# Redesigning a minibinder for a halobacterial DUF5615 protein

The target is a DUF5615 domain-containing protein from Halobacteria.

Target sequence: MRILCDQNVPAKYVAAFRDADGVTVATVEDELEHDTADAEIAAHAERNQWVVFTNDEDFFVAGGNHGLLLFDQIEDPQPGDIVQAAQQINEVYANPSEIVESIPGNWV

Starting binder, our first template: SIEEELKEAMRKFQGADPEDVIEALIEVLRLMEEYLKEDDLEEVIIILIRRLYKAARVHVERNGYYDPEVLELMARIEALLEAKQ

Structure prediction before any mutation:
């Protein structure tokens, strides 16, 4: 699973994805310019088959046909639960571009 | 807004306890159908409903939520989405 973390994603989640089996992770900061609009991020994710990981629900309608993993920053979920949820979702969805999930949710 | 209402209903379904999950699923599916019947629905809302519906279908298939009303709603939503292409 190829996960692109939005600019506001806490470092603990990026680090957890880097350590996870079967996960390739990048950040928007590494892939694109720091002032890149959400629509351009979404187009990049579609072209490169990234699943976007973010707390920003604006990505539902940012454009582009890409997968979406949402987390609730107020709930401050455990990084292990985020990774486990992502790994289980990867087993269920045949096409990563169709992923739309709030994690960890009921996946853990 | 329509967008916020759909997102909230979907989040309620995805986070629902086992005793509430079928009712929450029916609620989000009814909301999708209601909006898809509108003649002048914005393209951005149709795109949102397509994304949310595909995810709901994955949950139905994964968990076996084959309630008769759920299946009827899904069939009608699929027909409405096809008509919007």
């Amino acid at each position: 699973m190829r996960i692109l973390c939005d600019q506001n994603v806490p470092a603990k989640y990026v680090a957890a994805f880097r350590d996870a089996d079967g996960v390739t992770v990048a950040t928007v900061e590494d892939e694109l310019e720091h002032d890149t609009a959400d629509a351009e991020i979404a187009a990049h994710a579609e072209r490169n088959q990234w699943v976007v990981f973010t707390n920003d629900e604006d990505f539902f309608v940012a454009g582009g046909n890409h997968g979406l993993l949402l987390f609730d920053q107020i709930e401050d979920p455990q990084p292990g639960d985020i990774v486990q949820a992502a790994q289980q979702i990867n087993e269920v969805y045949a096409n990563p571009s169709e992923i739309v999930e709030s994690i960890p949710g009921n996946w853990v | 807004s329509i967008e916020e209402e759909l997102k909230e209903a979907m989040r309620k379904f995805q986070g629902a306890d086992p005793e509430d999950v079928i009712e929450a699923l029916i609620e989000v599916l009814r909301l999708m159908e209601e909006y898809l019947k509108e003649d002048d629905l914005e393209e951005v809302i149709i795109i949102l409903i397509r994304r949310l519906y595909k995810a709901a279908r994955v949950h139905v298939e994964r968990n076996g939520y084959y309630d008769p009303e759920v299946l009827e709603l899904m069939a009608r939503i699929e027909a409405l989405l096809e008509a919007k292409q």

Every structure and outcome here is predicted, and none is measured.

## Trial 1: Q14P

Is Q14P likely to strengthen binding?

Result: No, it is predicted to weaken it. Q14, in the binder's first helix, hydrogen-bonds to the backbone of target V100, while its own backbone bonds to target N106. The variant cannot be placed reliably on the target. Proline lacks glutamine's amide and tends to disrupt helices, and either could matter.

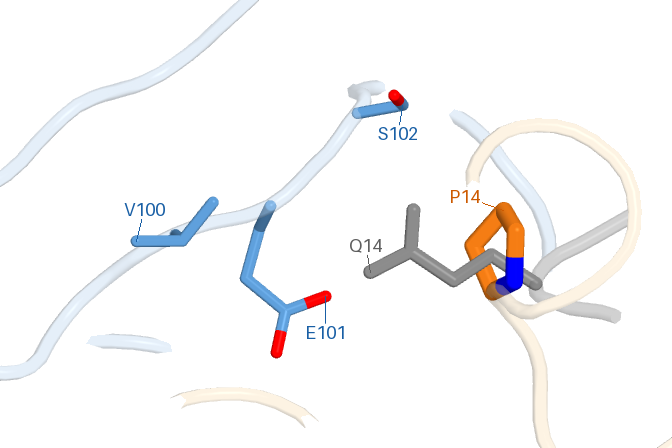
Q14P near target V100, E101 and S102, with the old side chain in gray, the new one in orange and target residues in blue. Dashes in these pictures mark polar contacts in a single prediction; the description keeps to bonds found in a majority of the models.

## Trial 2: P18R+R51P

Is P18R+R51P likely to hurt the interaction?

Result: Yes, the prediction is that it does. Binder P18, in helix 2, has no stable target contact, but R51, in helix 3, hydrogen-bonds to the backbone of target F59, F60 and H66. The variant's position is uncertain. Putting proline into helix 3 is the likelier problem, though the changes are not tested separately.

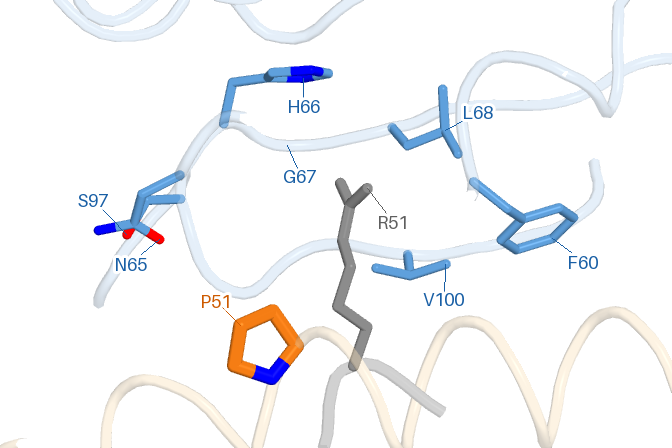
R51P near target F60, H66, S97 and V100.

## Trial 3: H59N

Does H59N improve binding, or is it a liability?

Result: Neither; it is predicted to be neutral. In helix 3, binder H59 rests against target E101 and hydrogen-bonds to it. Without a dependable model of the new complex, we cannot tell whether asparagine does the same. The template stays as it is.

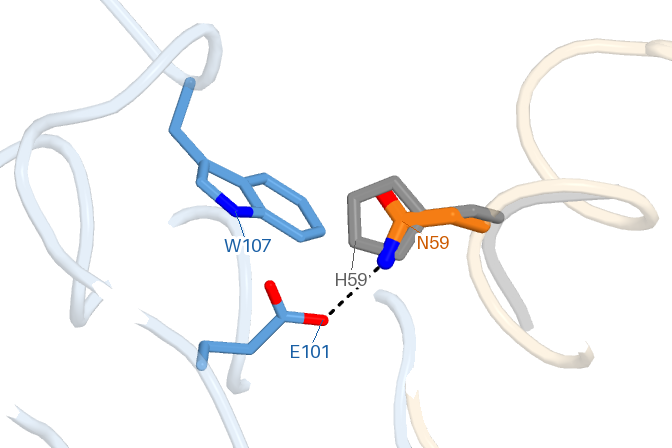
H59N beside target E101 and W107.

## Trial 4: K54Y

Is the K54Y variant going to bind the target worse?

Result: No, it is expected to bind about equally, so the template keeps lysine. Binder K54, also in helix 3, has no consistent partner on the target at this stage, so there may be little to lose. The tyrosine's contacts are unresolved.

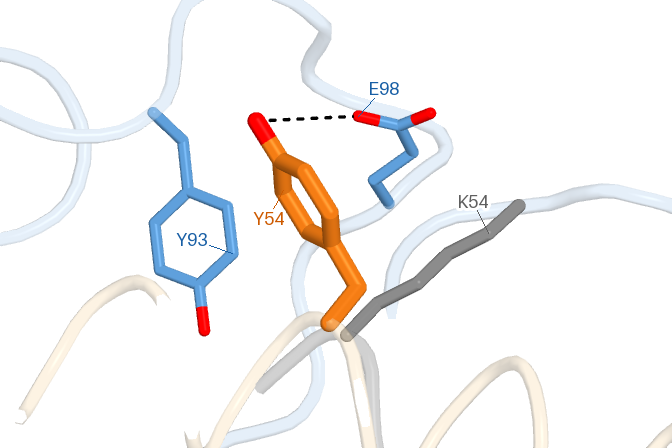
K54Y beside target Y93 and E98.

## Trial 5: R51N

Would R51N be considered an affinity-maturing change?

Result: No, it erodes predicted affinity. No trustworthy binding arrangement emerges, but asparagine is uncharged and much shorter than arginine. It probably cannot reach the backbone of target F59, F60 and H66, where carbonyl oxygens would suit a long, positive side chain.

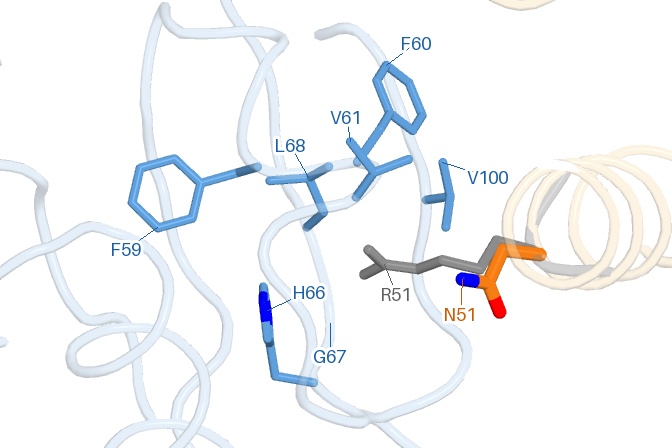
R51N overlaid on the template's pose, near target F59, F60 and H66.

## Trial 6: I46V

Is I46V likely to strengthen binding?

Result: No, the computed effect is neutral. Neither isoleucine nor the smaller valine makes lasting contact with the target from this helix 3 position, which may be why removing one carbon matters so little. The template keeps I46.

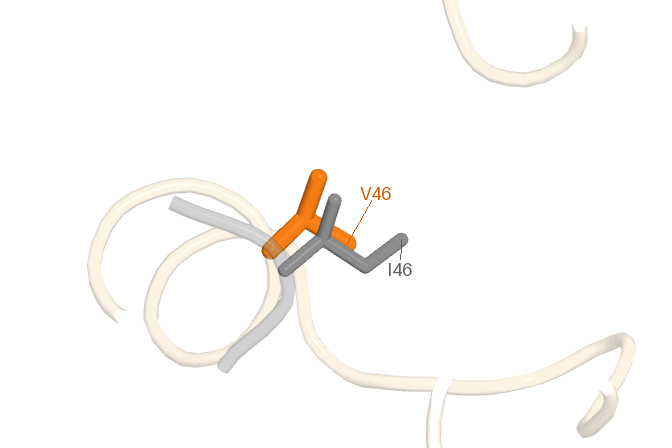
I46V, with no target residue close enough to draw.

## Trial 7: A55K

Should we expect A55K to hurt the interaction?

Result: Yes, it is predicted to hurt. Binder A55 sets its methyl group from helix 3 against target V100. Where the variant sits is unclear, but a long, charged lysine is plausibly a poor fit so close to a hydrophobic residue.

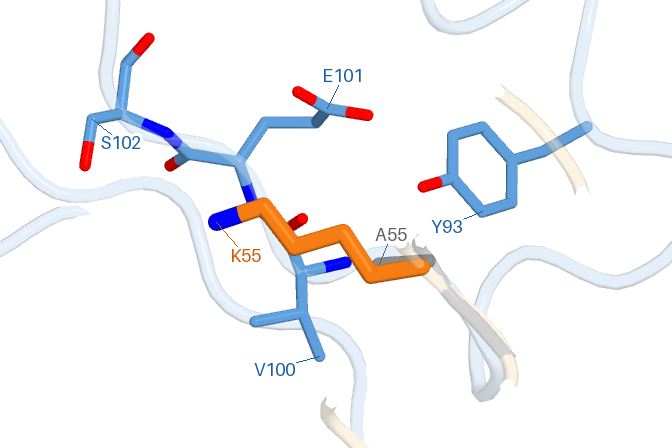
A55K overlaid on the template's pose, near target Y93, V100, E101 and S102.

## Trial 8: H59W

Does H59W improve binding, or is it a liability?

Result: Neither; modelled binding is about the same, and H59 stays. Tryptophan gives up histidine's contacts with target E101 and finds no steady replacement, while binder K7 gains a salt bridge to target D58. Together with H59N, this suggests that histidine is not essential here.

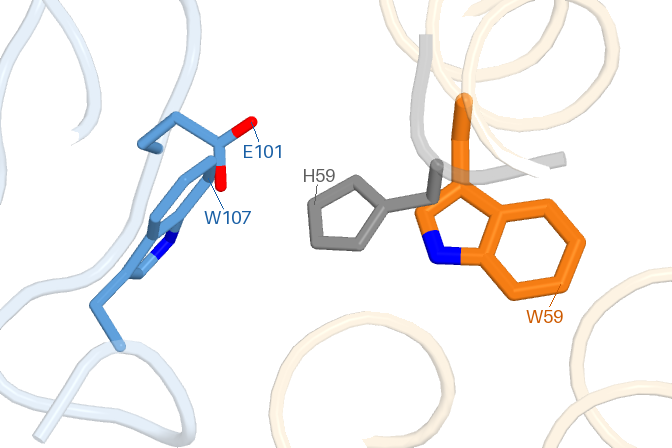
H59W beside target E101 and W107.

## Trial 9: V58T

Is the V58T variant going to bind the target worse?

Result: No, about equally in the predictions, and V58 stays. This helix 3 valine leans on target Y93. Threonine is more polar but similar in shape, so it might fill the same space, although the variant's placement is too uncertain to confirm that.

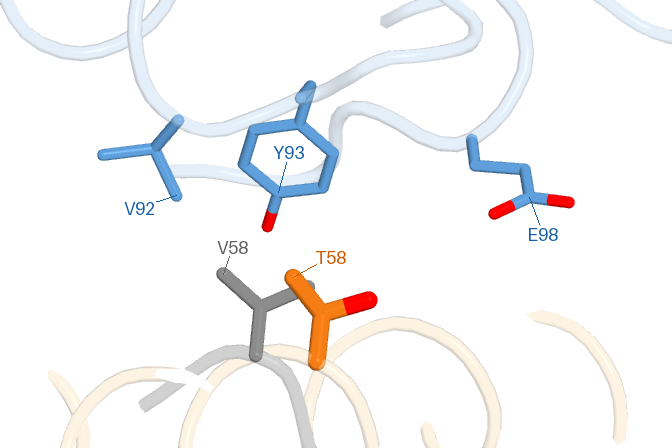
V58T near target V92, Y93 and E98.

## Trial 10: K7F

Would K7F count as an affinity-maturing change?

Result: Yes, predicted affinity improves greatly, and K7F enters the template. In helix 1, binder K7 lies against target E57 and F60 and hydrogen-bonds to the E57 backbone. Phenylalanine loses that bond but keeps both neighbors and also reaches target L70. Its ring probably suits this hydrophobic patch better than a charged amine does.

Elsewhere, binder Q14 gains backbone bonds to target S102 and N106. Binder R51 trades its bonds to target F59 and F60 for a bond to S97, and binder L52 leaves target F60.

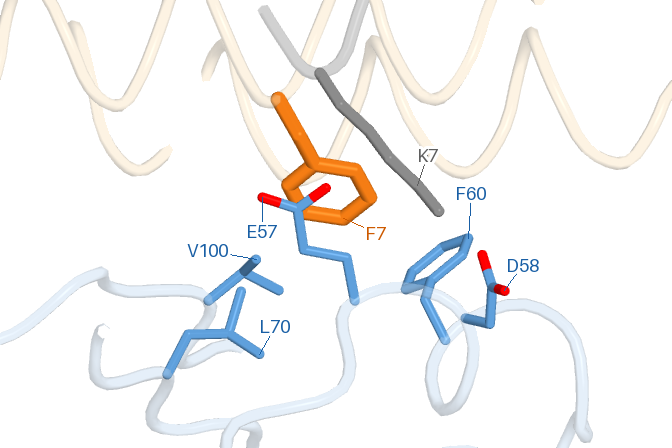
K7F among target E57, F60 and L70.

## Trial 11: L48F+K54R

Is L48F+K54R likely to strengthen binding?

Result: No, it is predicted to weaken it severely. Both helix 3 positions keep their partners: 48 touches target F60, and 54 holds the packing and salt bridge it now has with target E98. However, binder Q14 and A16 lose their backbone bonds to target N106, despite gains around target V100 and E101. Extra bulk may shift the binder, but neither change can be blamed alone.

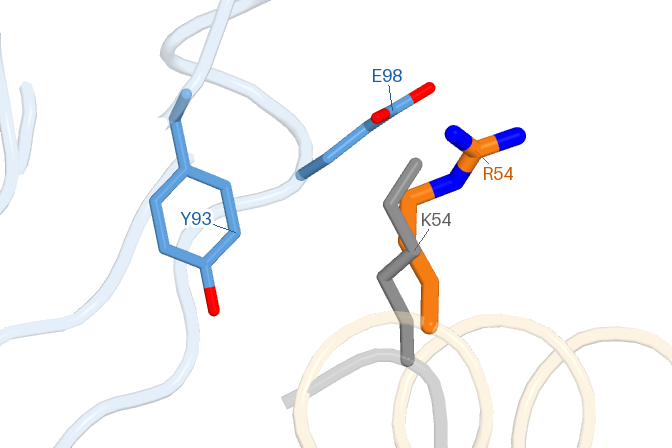
K54R beside target Y93 and E98.

## Trial 12: N63F

Is N63F likely to hurt the interaction?

Result: No, it is predicted to help, and it joins the template. Binder N63, in helix 3, has no regular target contact, whereas phenylalanine settles against target N106 and W107. Covering that partly aromatic surface probably explains the gain. Meanwhile, binder Q14 exchanges its backbone bonds to target N106 for contacts with V100 and E101.

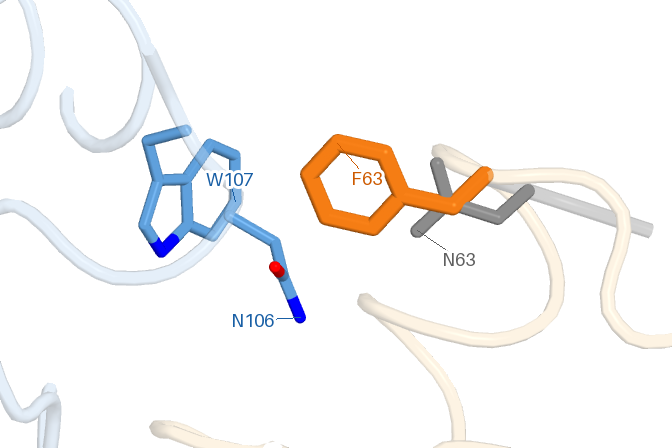
N63F beside target N106 and W107.

## Trial 13: A55N

Does A55N improve binding, or is it a liability?

Result: It is a predicted liability. Binder A55 only grazes target Y93, V100 and E101. Asparagine presses against Y93 and V100, hydrogen-bonding to Y93 and to the backbone of target E98 and V100. These added contacts do not explain the decline. Since lysine also fares worse, the site may favor a small, nonpolar residue.

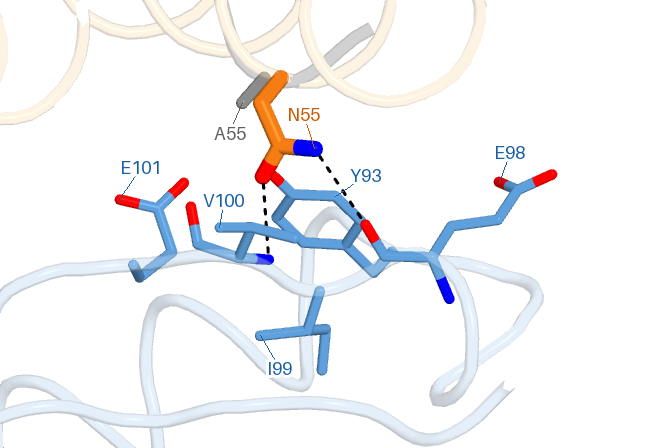
A55N among target Y93, E98, V100 and E101.

## Trial 14: R51Y+F63V

Is the R51Y+F63V variant going to bind the target worse?

Result: Yes, it is expected to bind far worse. In the template, R51 bonds to the backbone of target G64, H66, S97 and I99. Tyrosine instead bonds to target N65 and lies against F60, E98 and V100. At binder position 63, valine loses the contact with target N106 and W107. Both losses could contribute.

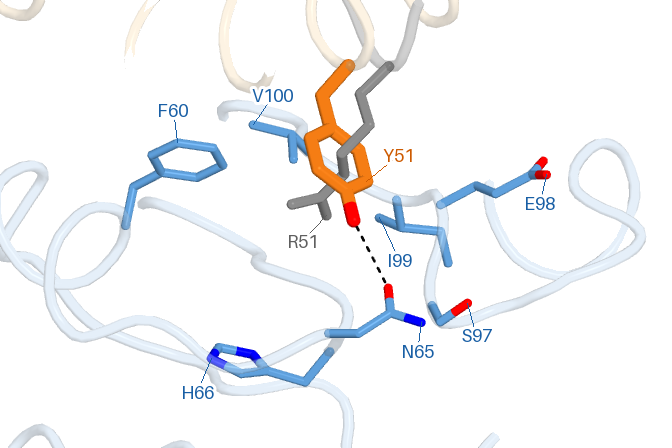
R51Y among target F60, N65, E98 and V100.

## Trial 15: R51K+Y65A

Would R51K+Y65A be considered affinity-maturing?

Result: Yes, computed affinity rises, and both changes carry forward. Lysine keeps the positive charge and the bonds to the backbone of target G64, H66 and S97, loses the bond to I99, and rests against F60 and V100. In a binder loop, Y65A removes a glancing contact with target N106.

Binder E3, M10 and F13 also gain contacts with target V61, V100 and N106, respectively. Lysine seems to suit its site, but the credit belongs to the pair.

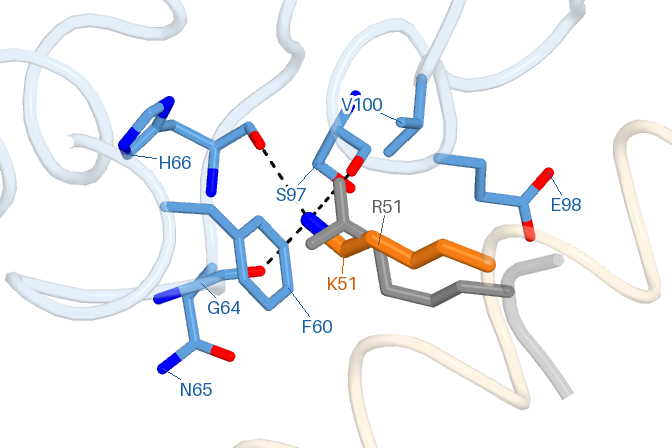
R51K among target F60, G64, H66, S97 and V100.

## Trial 16: R62I

Is R62I likely to strengthen binding?

Result: No, modelled binding is much weaker. In helix 3, binder R62 lies against target W107 and hydrogen-bonds to the side chain and backbone of N106. Isoleucine touches target V92 and W107, but its side chain cannot form hydrogen bonds. Binder F13 also loses its bond to N106, so a looser hold on this target loop is a likely cause.

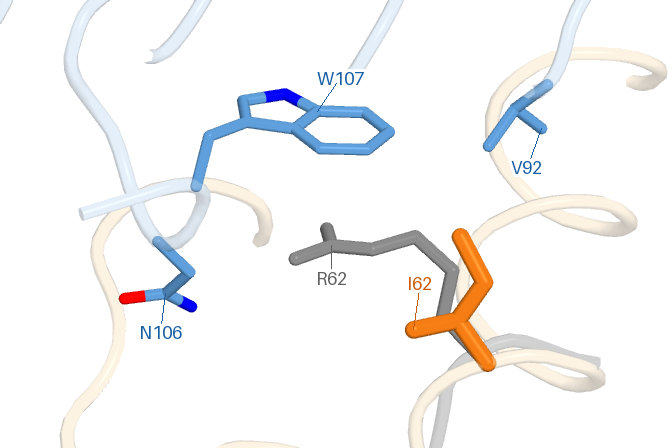
R62I near target V92, N106 and W107.

## Trial 17: R11L

Should we expect R11L to hurt the interaction?

Result: No, it helps in the predictions and becomes part of the template. Binder R11, in helix 1, forms a salt bridge with target E57, whereas leucine merely brushes target S102. That exchange does not explain the gain.

Helix 1 may settle differently, as binder L6 and M10 now meet target F60. There are possible costs too: M10 leaves target V100, binder K51 loses its bond to target S97, and binder E4 approaches the similarly negative target E57.

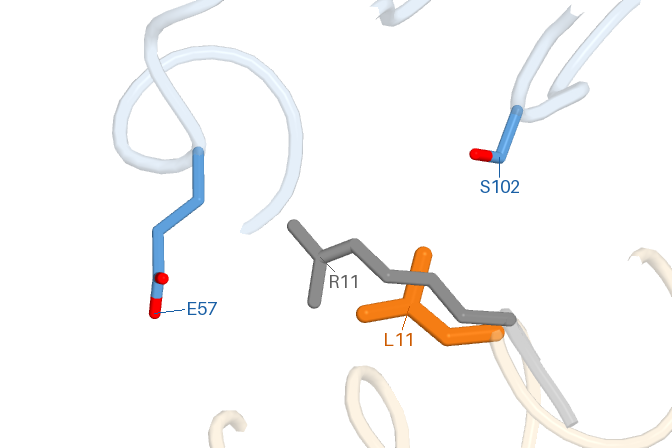
R11L near target E57 and S102.

## Trial 18: R62H

Does R62H improve binding, or is it a liability?

Result: It is predicted to be a major liability. Like isoleucine, histidine contacts target V92 and W107 but loses arginine's bonds to N106. Binder E3 and L6 also lose touch with target V61 and F60. Histidine can form hydrogen bonds, so polarity alone seems insufficient, and arginine's reach probably matters.

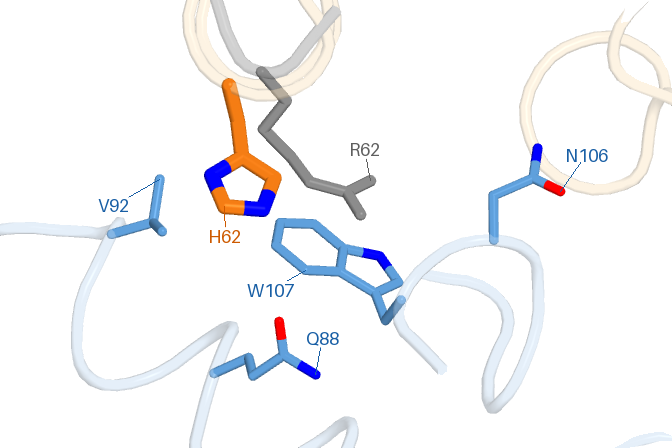
R62H near target Q88, V92, N106 and W107.

## Trial 19: Q14N

Is the Q14N variant going to bind the target worse?

Result: Yes, predicted binding is worse. Asparagine retains the backbone bonds to target S102 and N106, but loses glutamine's bond to the V100 backbone and its contacts with E101. The same amide on a side chain one carbon shorter apparently cannot span this target strand.

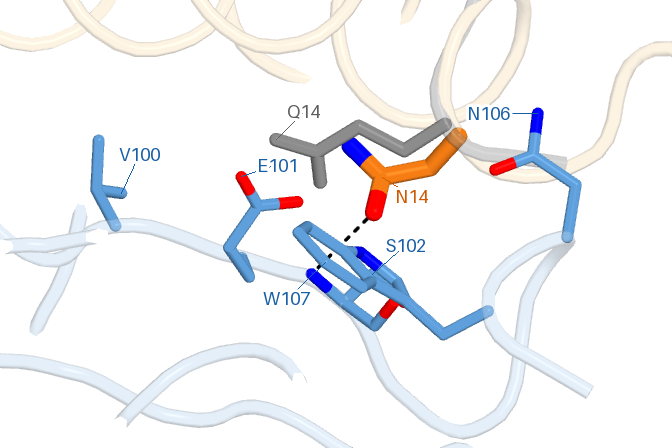
Q14N near target V100, E101, S102 and N106.

## The best design

The best design comes from trial 17 and carries K7F+R11L+R51K+N63F+Y65A. It is predicted to bind far better than the starting binder, and its interface is modelled with confidence.

Final sequence: SIEEELFEAMLKFQGADPEDVIEALIEVLRLMEEYLKEDDLEEVIIILIRKLYKAARVHVERFGAYDPEVLELMARIEALLEAKQ

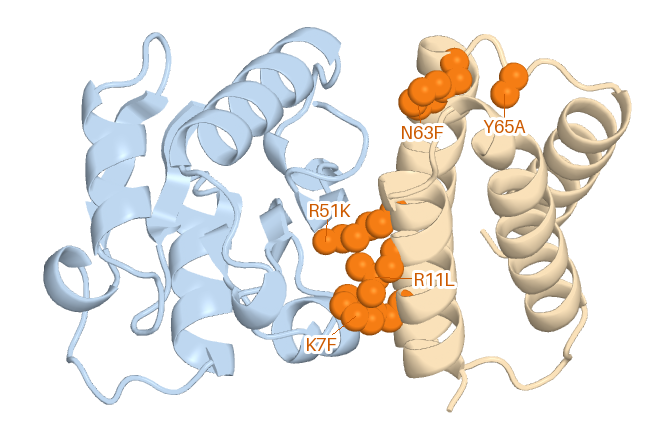
The final complex, with the target in pale blue, the binder in pale orange and side chains that differ from the start as orange spheres.

## What this target wants from a binder

The predictions favor a hydrophobic face on helix 1. Phenylalanine at binder position 7, against target F60 and L70, gives the largest gain. Binder L6 and M10, with L48 from helix 3, also cover F60. At position 11, leucine is preferred even though it costs a salt bridge.

Where the target offers backbone hydrogen bonds, the predictions favor long, polar side chains. Binder Q14 reaches the target strand from V100 to S102, K51 (adopted together with Y65A) reaches the target loop at G64 and H66, and R62 holds target N106. The backbones of binder F13, Q14 and A16 also bond to N106, and an aromatic ring at binder position 63 is favored beside it.

Binder positions 46, 54, 58 and 59 tolerate the single changes tried, with no predicted benefit. The predictions argue against proline in the contacting helices, shortening Q14 or R62, and the L48F+K54R pair. They favor keeping position 51 long and positive, and position 55 small, even when a larger residue would add hydrogen bonds.